The starting design is a 91-residue helical minibinder set against a carrier domain-containing protein from Actinomycetes. All structures and outcomes here come from computational prediction and assessment of the interface, not from measurement.

Target sequence, possibly one domain of the protein: MTETARERILTAVCEVLYIAESDLVDGDETDLRDLGLDSVRFTLLMKQLGLSQEAEMQSKLMDNFSIANWVRQLESST

Starting binder sequence: SNYENVSPKELANYLKIILYAIMNDPKYDVEIVRQLLRAAKRLAREEPQELIDAVKELKKEVPDDVVNFIVIFVSFEAPKFGKYLKRKLNQ

Predicted starting complex, target first:
Amino acid sequence: MTETARERILTAVCEVLYIAESDLVDGDETDLRDLGLDSVRFTLLMKQLGLSQEAEMQSKLMDNFSIANWVRQLESST
Amino acid sequence: SNYENVSPKELANYLKIILYAIMNDPKYDVEIVRQLLRAAKRLAREEPQELIDAVKELKKEVPDDVVNFIVIFVSFEAPKFGKYLKRKLNQ
Repeated sequence: MTETARERILTAVCEVLYIAESDLVDGDETDLRDLGLDSVRFTLLMKQLGLSQEAEMQSKLMDNFSIANWVRQLESST
Repeated sequence: SNYENVSPKELANYLKIILYAIMNDPKYDVEIVRQLLRAAKRLAREEPQELIDAVKELKKEVPDDVVNFIVIFVSFEAPKFGKYLKRKLNQ
């Protein structure tokens, strides 16, 4: 079974930010910047998600630093 | 220890070094990065053309991944300037 976009994003976020899913105090709407996301960790996330060359997608993800937005953006691009 | 006060050329070079380091080992010094983020915000406000020029010069010598990282880094603190910088780099 293939991994969902949410599963890919959550796994990457937890690994790169060194957090658990329970640290998402507002669930998928949690602002990841409150959990330590910065430009370096964002770049690592883009690499882990296979988005290093997707500058327009990266810009859309920077409009809202939540898993909910990131799932929305990645699902709409397929 | 004085990363907040770097020049435009120093900022671009430090960000190149940081990218190469995190590609090999994703551990990095959070305080250094915070100081460089404050420097990026200051330089985007106070020396914007000098910062553009420094990144243009570095662009001649590095892979596109380095330039993209610098644009992302600056965009975190100065998103409007980051878009302007990206446009100027593509001219």

Binder residues I22, P26, Y28, V33 and F69 gather around V40, R41, T43 and L44 on one target helix. From the binder's fourth helix, I72 meets target F42, F73 meets target S39, and F76 lies among target D38, S39, F42, M62 and F65. Below, residues belong to the binder unless marked as the target's. Each candidate is compared with the parent sequence, the best design up to that point.

Problem: I22, in the first helix, rests against target V40 and L44. What does I22Y do?

Solution: Predicted affinity falls, and the parent sequence stays. The candidate cannot be placed reliably on the target. The tyrosine ring may be too bulky for this nonpolar spot.

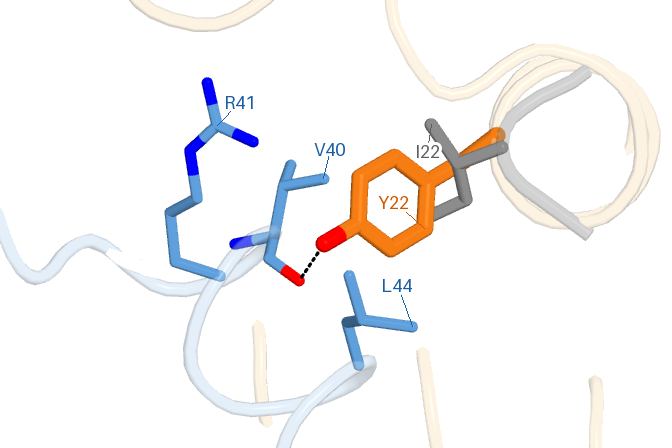
I22Y beside target V40, R41 and L44, with the old side chain gray, the new one orange and target residues blue. Only one of the repeated predictions is pictured each time, with dashes for its possible hydrogen bonds; the text goes by what most predictions agree on, which may be fewer bonds.

Problem: L19, also in the first helix, only grazes target T43. How does L19Y fare?

Solution: Predicted affinity rises sharply, and this candidate becomes the parent sequence. Y19 settles against target T43, while D65, N68 and I72 gain contacts with target Q53, A55 and Q58, respectively. The longer side chain probably fills a gap and helps seat the fourth helix.

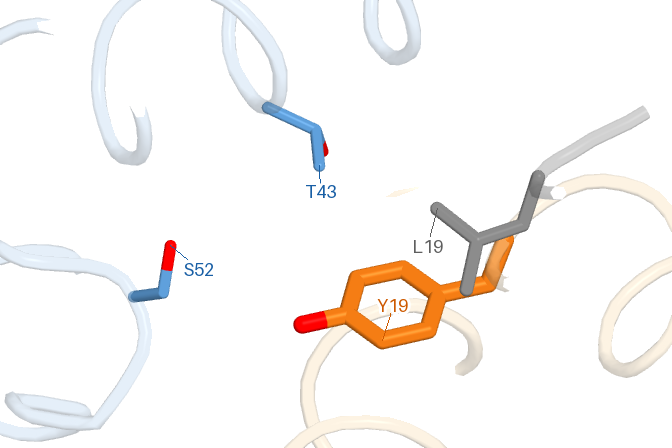
L19Y with target T43 and S52.

Problem: Loop residue Y28 touches target V40 and hydrogen-bonds to target R41, while V30 in the second helix has no lasting target contact. What follows from Y28V with V30Y?

Solution: Predicted affinity rises, and both changes are carried forward. V28 loses its hold on the target, but Y30 lies against target V40 and R41. The helix may present a ring to this patch better than the loop does, though neither change is tested alone.

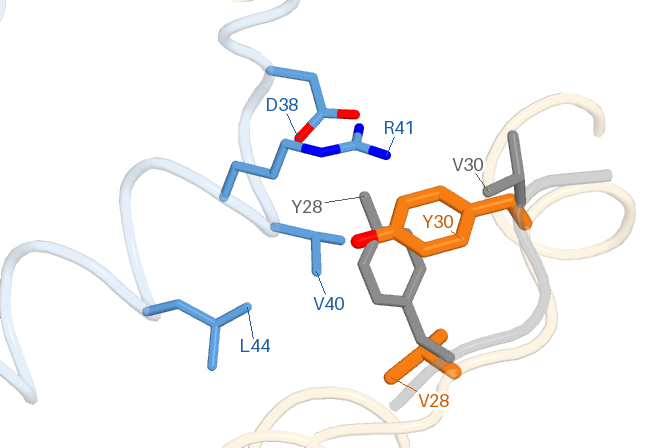
Y28V and V30Y with target D38, V40, R41 and L44.

Problem: F76, in the fourth helix, sits among target D38, S39, F42, M62 and F65. What is the effect of F76I?

Solution: There is a large fall in predicted affinity, so F76 stays. No dependable binding arrangement emerges. Isoleucine is hydrophobic too, but its shorter, branched shape probably fits poorly where a flat ring lay.

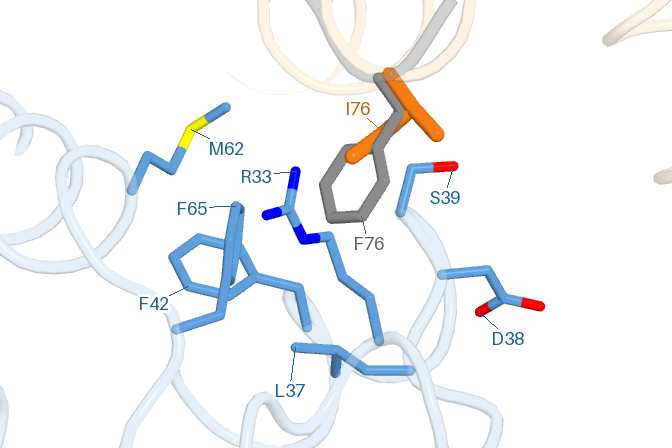
F76I among target R33, L37, D38, S39, F42, M62 and F65.

Problem: K88, in the fifth helix, makes no consistent contact with the target. What does the charge reversal K88E do?

Solution: Predicted affinity is about the same, and the parent sequence stands. E88 is also out of contact, which likely explains why its charge matters little.

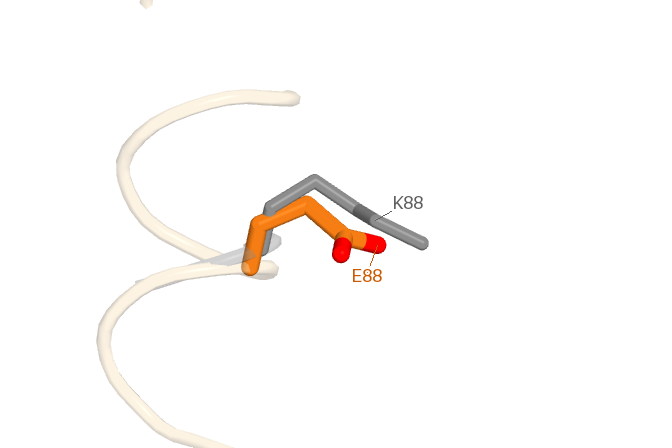
K88E, with no target residue near enough to show.

Problem: In the fourth helix, I72 contacts target F42, Q58 and M62, and F73 contacts target S39. How do I72L and F73L fare together?

Solution: Predicted affinity falls steeply, and the pair is dropped. L73 still meets target S39 and L72 keeps target F42 and M62, but target Q58 loses both its contact with position 72 and its hydrogen bond from N68. Side-chain shape seems to matter, although either change could be responsible.

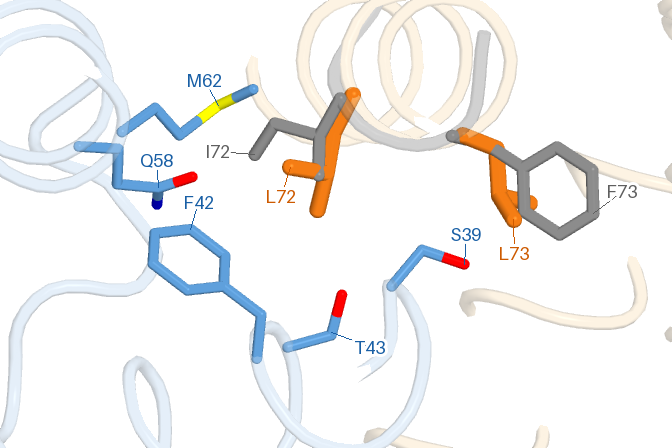
I72L and F73L with target S39, F42, T43, Q58 and M62.

Problem: Y30 leans from the second helix onto target V40 and R41. What happens with Y30I?

Solution: Predicted affinity falls, so tyrosine remains. I30 merely brushes target D38, suggesting that it lacks the reach and broad face needed to cover this patch.

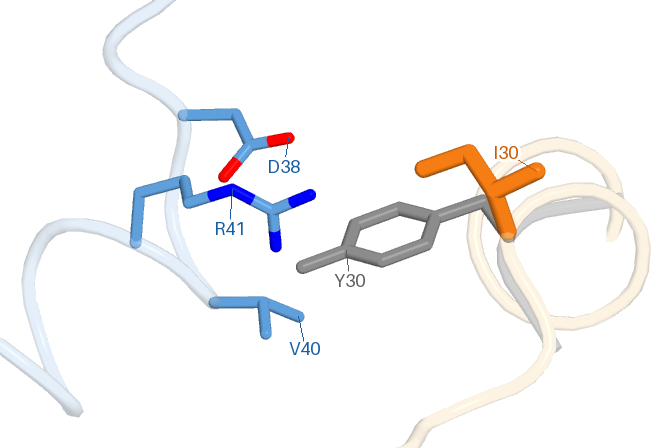
Y30I with target D38, V40 and R41.

Problem: F76 contacts target D38 and S39 as well as the nonpolar target residues F42, M62 and F65. What comes of F76R?

Solution: Predicted affinity falls a long way, and the change is discarded. The model finds no trustworthy placement for the binder. Burying a charge among nonpolar side chains probably costs more than any attraction to target D38 returns.

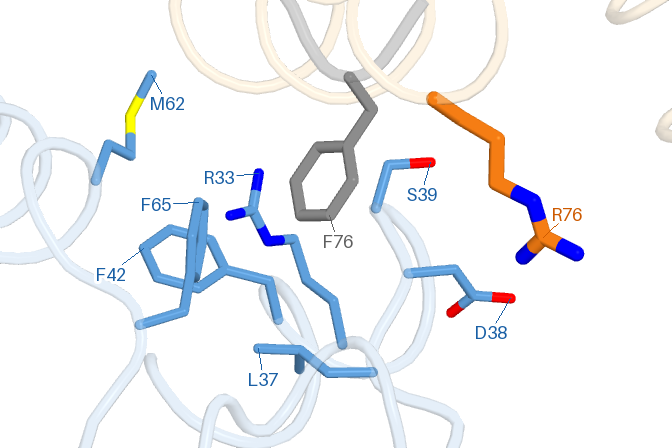
F76R among target R33, L37, D38, S39, F42, M62 and F65.

Problem: On the fourth helix, F69 rests on target T43, and F76 fills the site around target F42, M62 and F65. What do F69S and F76A do together?

Solution: Predicted affinity falls, and neither is kept. S69 only skims target T43, as A76 does target S39. Y30 loses target R41, and N68 trades its hydrogen bond to target Q58 for one to the backbone of target S52. D65 gains contact with target S52, and F73 with target V40. Lost aromatic surface is the likely cost, but it cannot be divided between the changes. The rearranged contacts may explain why the fall is smaller than with F76I or F76R.

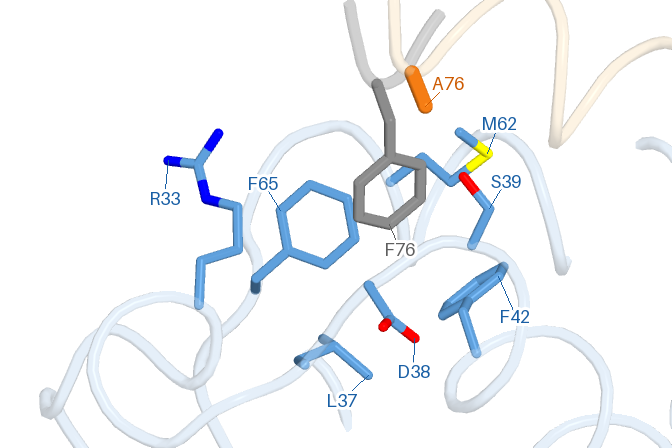
F76A among target R33, L37, D38, S39, F42, M62 and F65.

Problem: Y84, in the fifth helix, has no regular partner on the target. How does Y84K compare?

Solution: Predicted affinity holds about level, and Y84 is retained. Lysine finds no partner either, so this position appears to lie outside the interface.

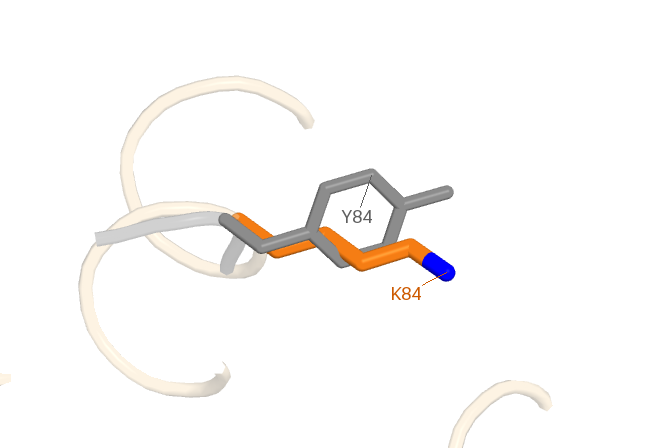
Y84K, with no target residue close enough to draw.

Problem: Y3, in a loop near the start of the chain, does not consistently touch the target. What does Y3E bring?

Solution: Predicted affinity hardly moves, leaving the parent sequence in place. E3 likewise stays out of contact, presumably facing solvent.

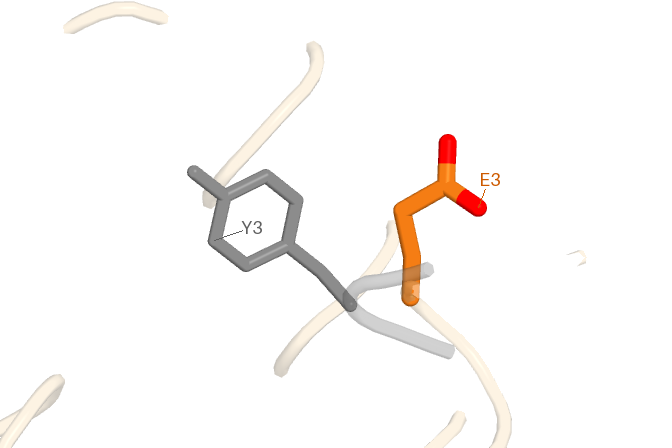
Y3E, with no target residue within drawing range.

Problem: Y19, in the first helix, sits against target T43. What is the result of Y19L?

Solution: Predicted affinity falls sharply, and Y19 stays. Leucine scarcely reaches target T43. D65 and N68 lose their packing against target Q53 and A55, though I72 gains target S39. This mirrors L19Y and supports the idea that tyrosine helps seat the wider interface.

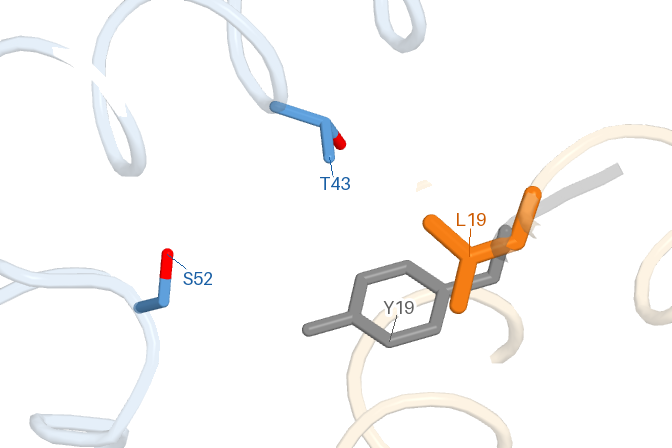
Y19L with target T43 and S52.

Problem: V33, in the second helix, touches target V40, while I72, in the fourth, touches target F42, Q58 and M62. How does a candidate with V33M and I72H do?

Solution: Its predicted affinity falls greatly, and it is set aside. M33 still meets target V40. H72 hydrogen-bonds to target Q58 and S59 and keeps target M62, but loses target F42, while N68 loses its bond to target Q58. The new polar bonds may not repay the lost nonpolar contact, though V33M could also contribute.

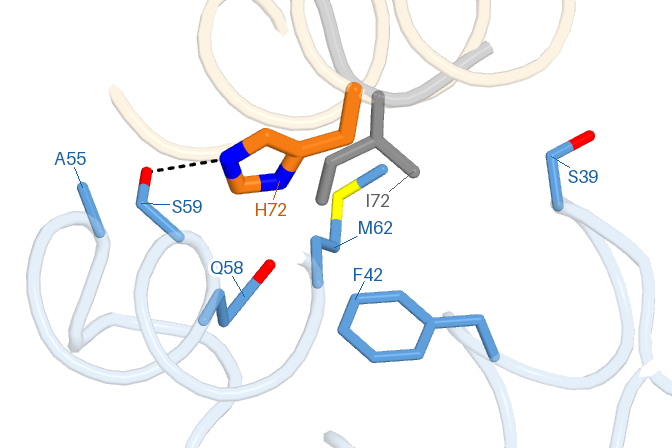
I72H with target S39, F42, A55, Q58, S59 and M62.

Problem: In the parent sequence, I22 of the first helix now contacts target V40, T43 and L44. Where does I22L lead?

Solution: Predicted affinity is essentially unchanged, and I22 is kept. L22 touches the same residues and adds a backbone hydrogen bond to target K47, with no evident benefit. The site seems to accept either aliphatic side chain more readily than tyrosine.

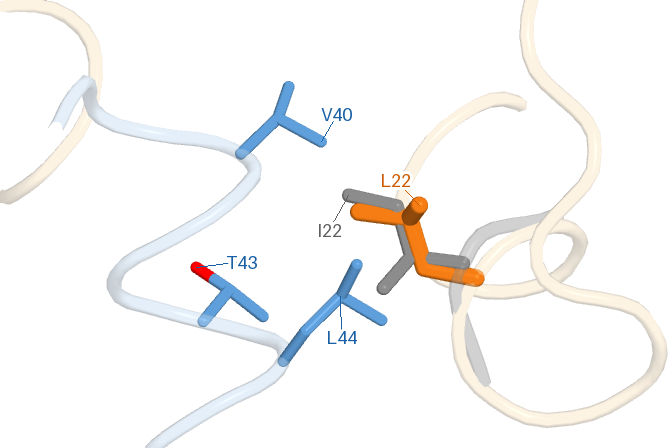
I22L with target V40, T43 and L44.

Problem: D65, in the fourth helix, lies against target Q53 and hydrogen-bonds to it. What does D65K do?

Solution: A steep fall in predicted affinity leaves D65 in place. K65 makes only glancing contact with target Q53, and Y19 comes away from target T43. Lysine is longer and cannot accept a hydrogen bond as aspartate does, which may shift the binder's seating.

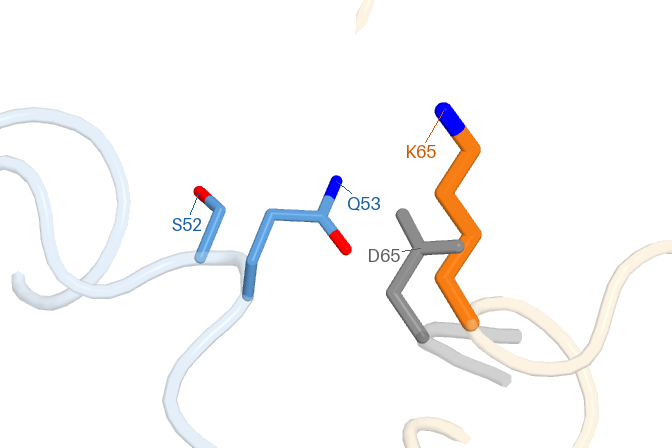
D65K with target S52 and Q53.

Problem: L37, in the second helix, has only faint contact with target S39. What follows from L37K?

Solution: Predicted affinity rises, and the change joins the parent sequence. K37 lies against target D38 and forms a salt bridge with it. I72 gains target S39 and F76 gains target R33, while Y30 loses target R41. Pairing opposite charges beside the nonpolar site is the likely benefit.

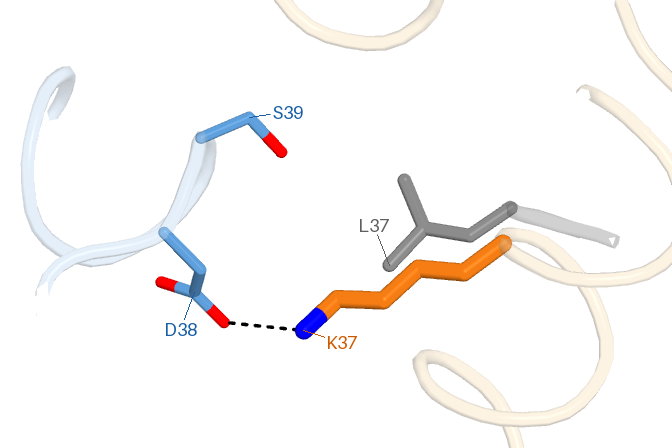
L37K with target D38 and S39.

The best design overall carries L19Y, Y28V, V30Y and L37K. Its interface is modelled with confidence, and its predicted affinity is far above that of the start.

Final binder sequence: SNYENVSPKELANYLKIIYYAIMNDPKVDYEIVRQLKRAAKRLAREEPQELIDAVKELKKEVPDDVVNFIVIFVSFEAPKFGKYLKRKLNQ

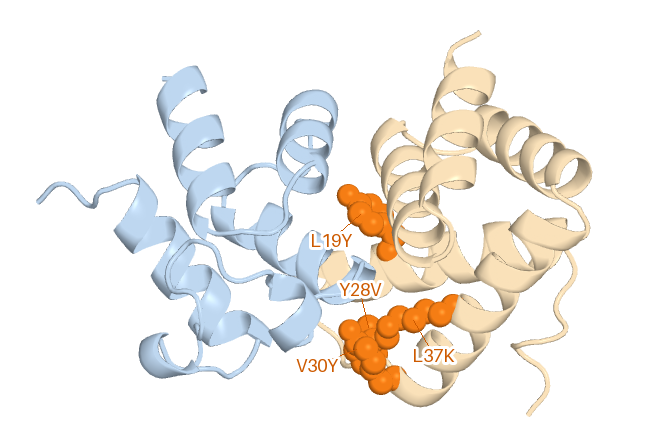
The whole final complex, with the target pale blue, the binder pale orange and side chains that differ from the start as orange spheres.

Against this target, the predictions favor a closely fitted hydrophobic face on the fourth helix: phenylalanine at 76 against target F42, M62 and F65, supported by F69, I72 and F73, which are tested only in paired changes. They favor tyrosine at 19 against target T43, tyrosine at 30 beside target D38 and V40, and isoleucine or leucine at 22. Around this core, they favor matched polar partners, with aspartate at 65 for target Q53 and lysine at 37 for target D38. The changes tried at 3, 84 and 88 make little predicted difference. The predictions argue against removing the rings at 19, 30 or 76, crowding 22 with tyrosine, or placing a positive charge at 65 or 76.